A binder for the bacterial mono-oxygenase ydhR faces a site of mixed chemistry. The surface is mostly helical, and it sets aromatic and aliphatic side chains, which tend to avoid water, beside charged ones, which are costly to bury without a partner. The binder here is a nanobody, and any effect on binding described below comes from computed structures and predictions, not from measurement.

The target sequence is: MITAIVNFKLPADIDAQKAAELFKGSAPKYRGMKGLVRKYYLFDAEKRIGGGVYLWKSKADAEAVYTPQWQAYIAERYGAPPEIRYFETSVVVDNETDTILADAA

The starting nanobody is: EVQLVESGGGLVQPGGSLRLSCAASGGTSETYTTGWFRQAPGKEREFVAAIDRKKGSTAYADSVKGRFTISADNSKNTAYLQMNSLKPEDTAVYYCAKINWYYDIDWGQGTLVTVSS

Modelled complex:
């Protein structure tokens, strides 16, 4: 599994309440998305940073979404490209479901 | 350029029903996430419902679950919001939205729904 942390600048007129409402509208797109295990929507009003944390089954699944076209689109709309950082993720602990997800060796 | 045209708003008594329609125009046949938001007087615009038109997956605001149903007819490039058991609190301007991603949203002009006796 691989974690992608994606950050980009927030639009000037978006606050936490507006962002939360807009995030709910985008959620159906990610339900059942190929290779996506979990997604967290991120919002930092002080630093004006939005984005997501995505847990993917593979980097290929992630790159099918974070295309060069998508990154160029973000840069045009928000004035800077998204920052994307990948982390290999071998173990996930989920206390709400009392489970441990681990990669096969 | 996509243009969204809402219809079906009006005056209805509490407990009544309305069906809102959102037709997309501008030559696109692509299917993305379509949603409904509403704004009551003096309040911020809030999420109501959304549907991913490719997969059919949905999301609803807690305040409308069980009463409102979002659906789509991709052959007509149209999404619908069936609103049942309407309450005075549902009074608002309802906006159709094409949700491209995160904050990139194409908005319709809005249709007024008034629920009063």

Residues are numbered sequentially along each chain, not by an antibody scheme. At the start, the nanobody's framework lies against target residues E21 to G25, its CDR2 loop covers target P28, K29 and R31, and its CDR3 loop reaches a group of target aromatics that includes F8, F23, Y73 and Y78. Each round alters the running best, which is initially this design.

Round 1 makes the changes S57P and A59P in CDR2. Binder S57 hydrogen-bonds to the backbone of target P28 and touches target R31, while binder A59 rests on P28. The variant is predicted to bind far worse, and it has no reliable bound arrangement. Proline lacks serine's hydroxyl and restricts the backbone, so the pair may distort this stretch of the nanobody.

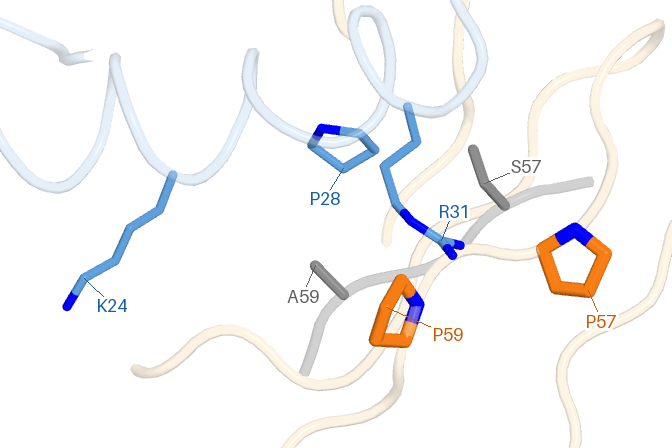
S57P and A59P beside target K24, P28 and R31, with old side chains in gray, new ones in orange and target residues in blue. Each close-up shows one of several predicted models, with close polar atoms joined by dashes; the text follows the consensus of the predictions, so the two can differ.

Round 2 tries Y103P and D104F in CDR3. Binder Y103 lies among target F8, L10, P11, I14, A19, F23 and Y78, and binder D104 forms a hydrogen bond to target Y73 and a salt bridge to R77. The modelled interaction gets much weaker, and the nanobody's placement becomes uncertain. Giving up a broad nonpolar contact and a charge pair at once is a plausible cause.

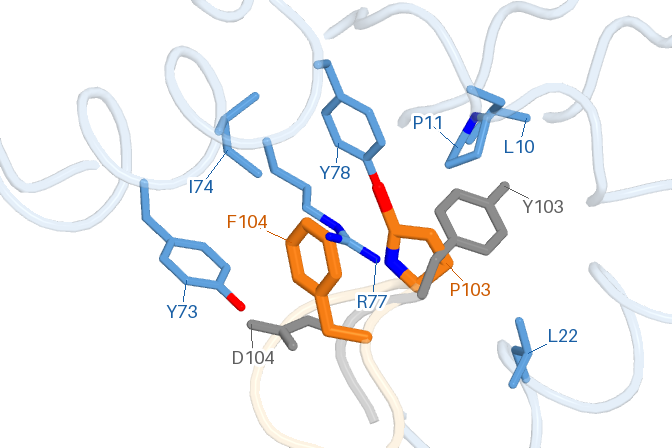
Y103P and D104F with target L10, P11, Y73, R77 and Y78.

Round 3 combines A50I with Y102W. Binder A50 sits against target G25 and P28. Binder Y102 touches target F8, F23, Y41 and G51 and hydrogen-bonds to K39. These changes are predicted to weaken binding greatly, and no dependable complex emerges. Both enlarge a side chain already in contact, so crowding at either position could be responsible.

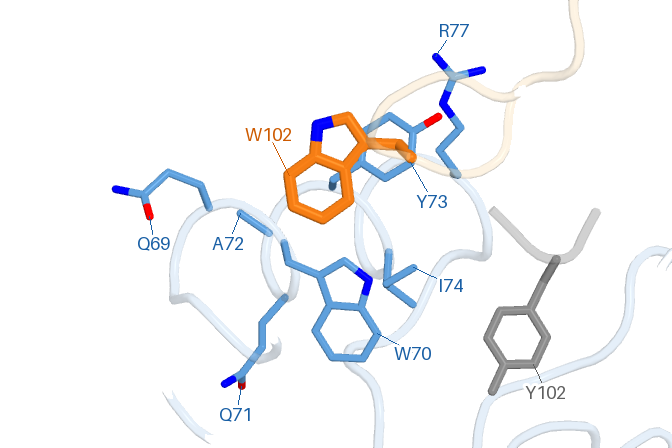
Y102W near target W70, Y73 and I74, with the variant laid onto the earlier design's pose.

Round 4, still working from the starting design, makes I99V and Y102F. Binder I99 touches target G25 and S26, and binder Y102 has the contacts just described. The variant is predicted to bind better and becomes the running best. V99 keeps the same partners with one carbon fewer, while F102 keeps target F8 and trades its other contacts for W70 and I74. Without a hydroxyl, the ring may settle more easily among nonpolar neighbors, although the effects of the two changes cannot be separated.

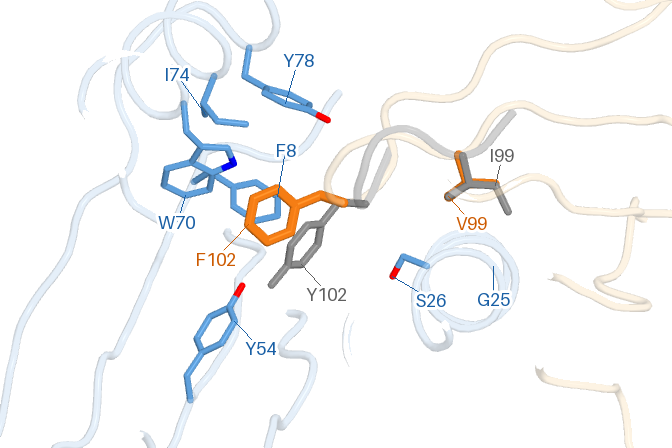
Y102F and I99V with target F8, G25, S26, W70 and I74.

Round 5 makes the single change Y103D. In the running best, binder Y103 touches target F8 and Y78. Binding is predicted to be far worse, and the change is dropped. The complex is too uncertain to show whether the lost ring or the added charge is the difficulty in this version of the nanobody.

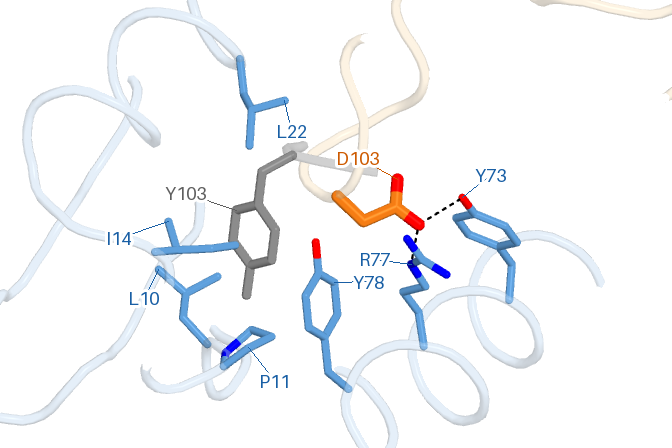
Y103D with target L10, P11, I14, R77 and Y78.

Round 6 returns to CDR2 with D52S and A59E. Binder D52 lies against target P28 and K29, and binder A59 also meets P28. The pair is predicted to weaken binding sharply, leaving no trustworthy arrangement to inspect. A long, charged glutamate may fit poorly against the proline ring, and serine removes a negative charge from beside a target lysine.

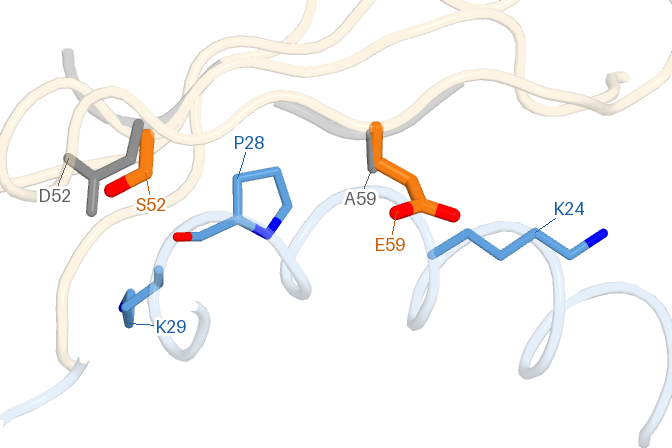
A59E and D52S near target K24, P28 and K29, with the variant laid onto the earlier design's pose.

Round 7 pairs T33Y in CDR1 with Y103I. Binder T33 touches target P28, and binder Y103 touches target F8 and Y78. The modelled interaction becomes far weaker, with no well-defined binding geometry. Tyrosine may be too bulky beside P28, or the branched isoleucine may sit badly in CDR3.

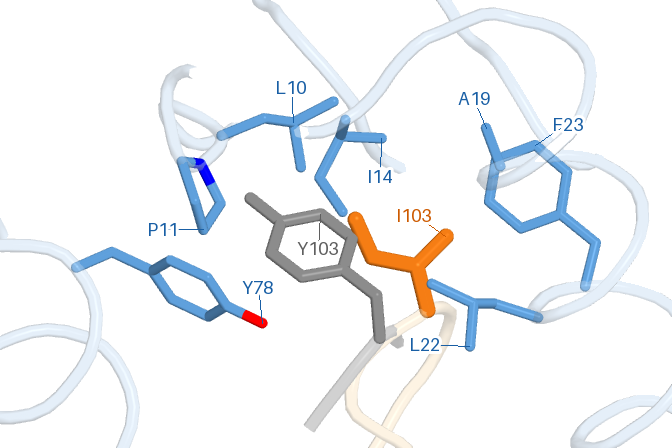
Y103I among target L10, I14, L22, F23 and Y78.

Round 8 tests Y103H and D104L, replacing the binder ring that meets target F8 and Y78 and the aspartate paired with target R77. This variant is predicted to bind worse. H103 only grazes target L22, R77 and Y78, and L104 takes over from binder I105 in touching L22. Binder E30 and D52 gain polar contacts with target K29, but these apparently do not repay the lost ring contacts and the lost salt bridge to R77.

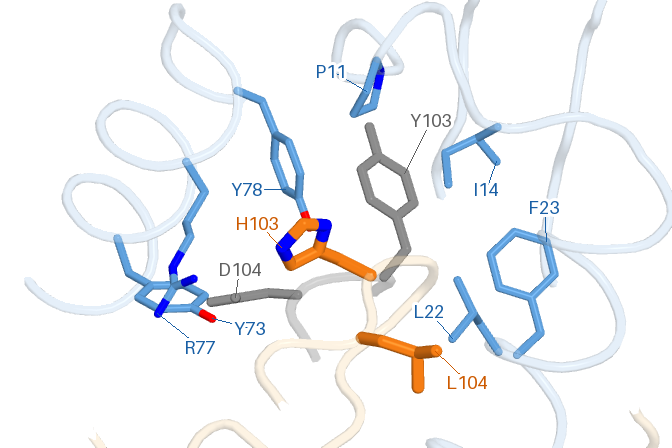
Y103H and D104L with target L22, Y73, R77 and Y78.

Round 9 introduces S29D and Y103F. Binder S29, in CDR1, has no persistent target contact, while binder Y103 still meets target F8 and Y78. The changes are predicted to strengthen binding, and both are carried forward. F103 nestles among target F8, L10, P11, I14, A19, L22 and F23, with a backbone hydrogen bond to Y78. Removing the hydroxyl plausibly suits this nonpolar pocket. Binder D29 makes no lasting contact either, but its charge may contribute.

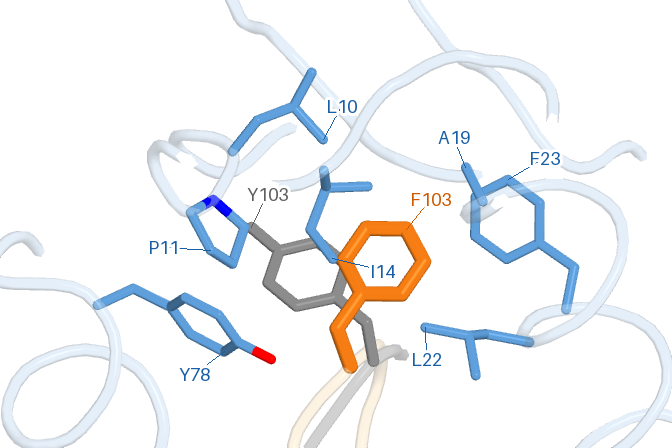
Y103F with target L10, P11, I14, A19, L22, F23 and Y78.

Round 10 makes S57N and T58I. Binder S57 hydrogen-bonds to the backbone of target P28, and binder T58 has a backbone hydrogen bond to target R31. The modelled interaction gets weaker. Yet N57 bonds to the backbones of both P28 and R31, I58 preserves the bond that threonine made, and binder K55 simply moves its hydrogen bond from the backbone of target K29 to that of G32. The contacts do not explain the loss.

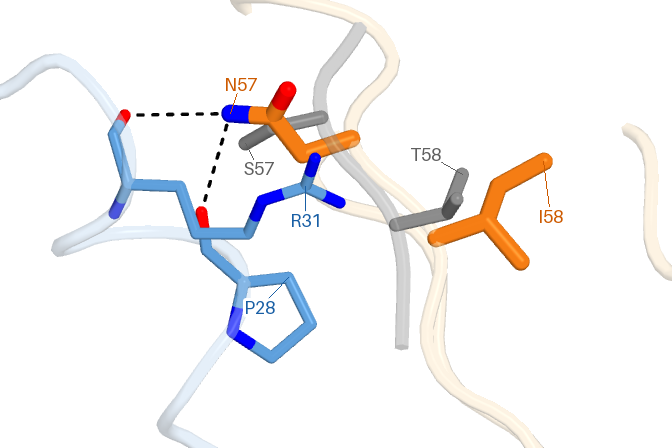
S57N and T58I beside target P28 and R31.

Round 11 applies W101I and F102G. Binder W101 touches target K29, W70, Y73 and I74 and has a backbone hydrogen bond to Y78, while binder F102 touches target F8, W70, I74 and Y78. The resulting design is predicted to bind worse. I101 still reaches W70, Y73 and I74, but G102 hardly brushes Y78. The likely cost is buried nonpolar surface, perhaps compounded by glycine's flexibility.

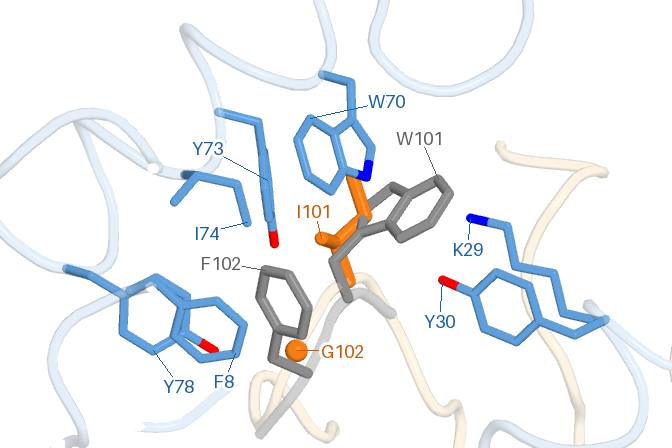
W101I and F102G with target F8, W70, Y73, I74 and Y78.

Round 12 makes F103D and I105V. Binder F103 occupies the pocket lined by target F8, L10, I14 and F23, and binder I105 touches target L22. The modelled interaction gets stronger, and the variant becomes the running best. D103 forms a salt bridge and a backbone hydrogen bond with target R77 and a hydrogen bond with Y78. V105 scarcely reaches L22, and binder W101 loses its backbone bond to Y78.

The new polar contacts may outweigh the lost ring contacts. Aspartate at this position fares very poorly in round 5, however, and the two variants differ only by S29D and I105V. Its value therefore seems to depend on one or both of those changes.

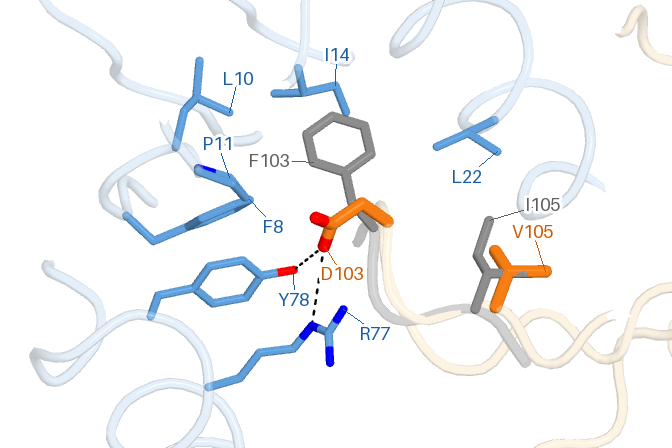
F103D and I105V with target F8, I14, L22, R77 and Y78.

Round 13 tries S57G and D103N. Binder S57 bonds to the backbone of target P28, and binder D103 engages target R77 and Y78. Predicted binding is much worse. G57 loses the hydrogen bond, binder K55 loses its bond to target K29, and N103 lies against target L22 and F23 instead. Asparagine resembles aspartate in shape but cannot form a salt bridge, so the lost charge may matter, as may the loosened CDR2.

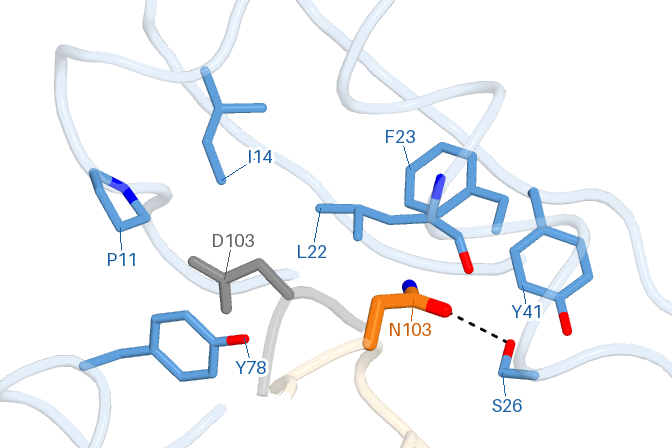
D103N with target I14, L22, F23 and Y78.

Round 14 combines D52S and W101Q. Binder D52 touches target P28 and K29, and binder W101 lies against target W70, Y73, I74 and Y78. Together the changes are predicted to weaken binding severely. S52 retains only P28, and Q101 leaves the aromatic cluster, making a backbone hydrogen bond to target K29. Binder F102 also loses target F8, and the hydrogen bonds of CDR2 shift. A polar amide is probably a poor substitute for the broad indole ring, though D52S may share the blame.

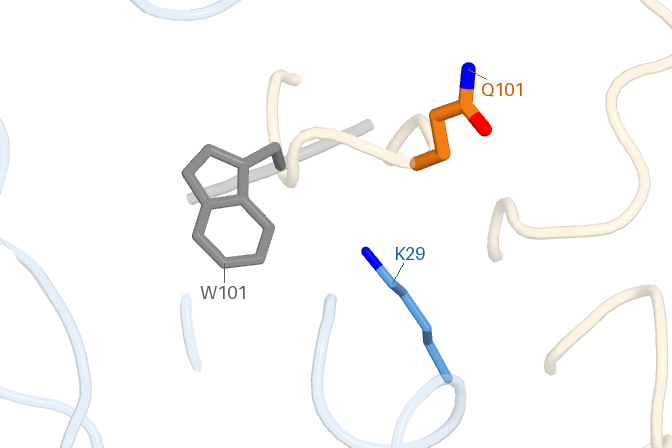
W101Q beside target K29, with the old binder laid onto the new pose.

Round 15 tests A50H and W101I. Binder A50 rests on target G25 and P28, and binder W101 on the cluster around target W70. The variant is predicted to bind far worse and cannot be placed reliably. Since a design containing W101I still docks in round 11, suspicion falls on histidine crowding the target helix, but the backgrounds differ and the comparison is only suggestive.

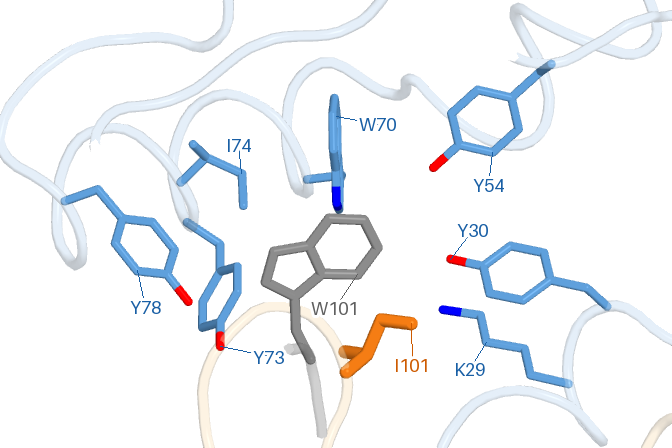
W101I near target W70, Y73, I74 and Y78, with the variant laid onto the earlier design's pose.

Round 16 makes one change, T31D, at a CDR1 position with no regular target contact. It is predicted to strengthen binding and is kept. Binder D31 has no steady partner either, but binder F102 now touches target L22, binder D103 rests against target Y78, and binder W107 leaves L22. A small shift of the loops or long-range attraction to the target's basic residues could be involved, though no direct contact accounts for the gain.

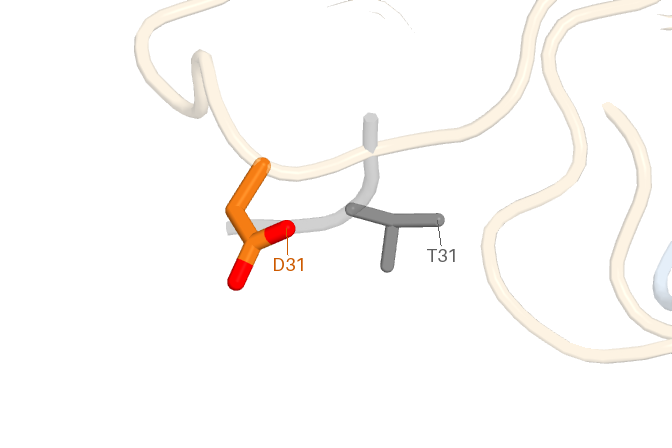
T31D, with no target residue close enough to be drawn.

The best design overall carries S29D, T31D, I99V, Y102F, Y103D (by way of phenylalanine) and I105V. It is predicted to bind far better than the starting nanobody, and its interface is modelled with confidence.

Its sequence is: EVQLVESGGGLVQPGGSLRLSCAASGGTDEDYTTGWFRQAPGKEREFVAAIDRKKGSTAYADSVKGRFTISADNSKNTAYLQMNSLKPEDTAVYYCAKVNWFDDVDWGQGTLVTVSS

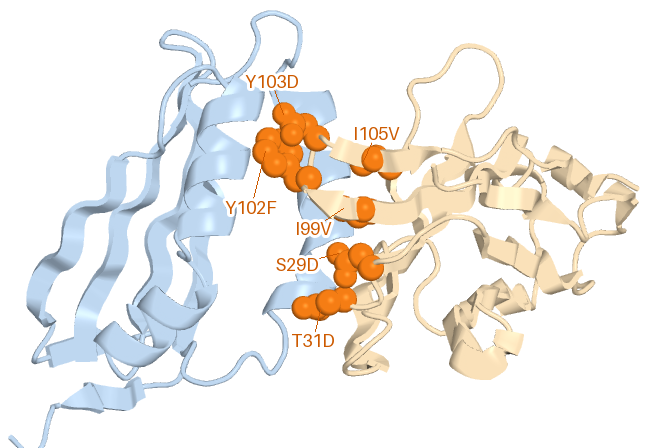
The whole final complex, with the target in pale blue, the binder in pale orange and side chains that differ from the start as orange spheres.

The predictions favor a CDR3 that offers two aromatic rings followed by two acids. Binder W101 covers target W70, Y73, I74 and Y78, and binder F102 meets target F8, L10, L22 and F23. Binder D103 and D104 both pair with target R77 and hydrogen-bond to the neighboring tyrosines. Position 103 depends on context, since phenylalanine also serves there and aspartate is favored only alongside D29 and V105.

Along the target helix from E21 to P28, the favored design keeps framework F37 and F47 and compact side chains at binder positions 33, 50, 59 and 99. It also keeps binder D52 and the hydrogen bonds from binder K55, S57 and T58, and it has acidic CDR1 residues outside the contact area. Although most of the evidence comes from paired changes, the predictions argue against adding bulk around target G25 and P28, putting proline in the contacting loops, removing the rings at binder positions 101 and 102, or giving up the acids that face target R77.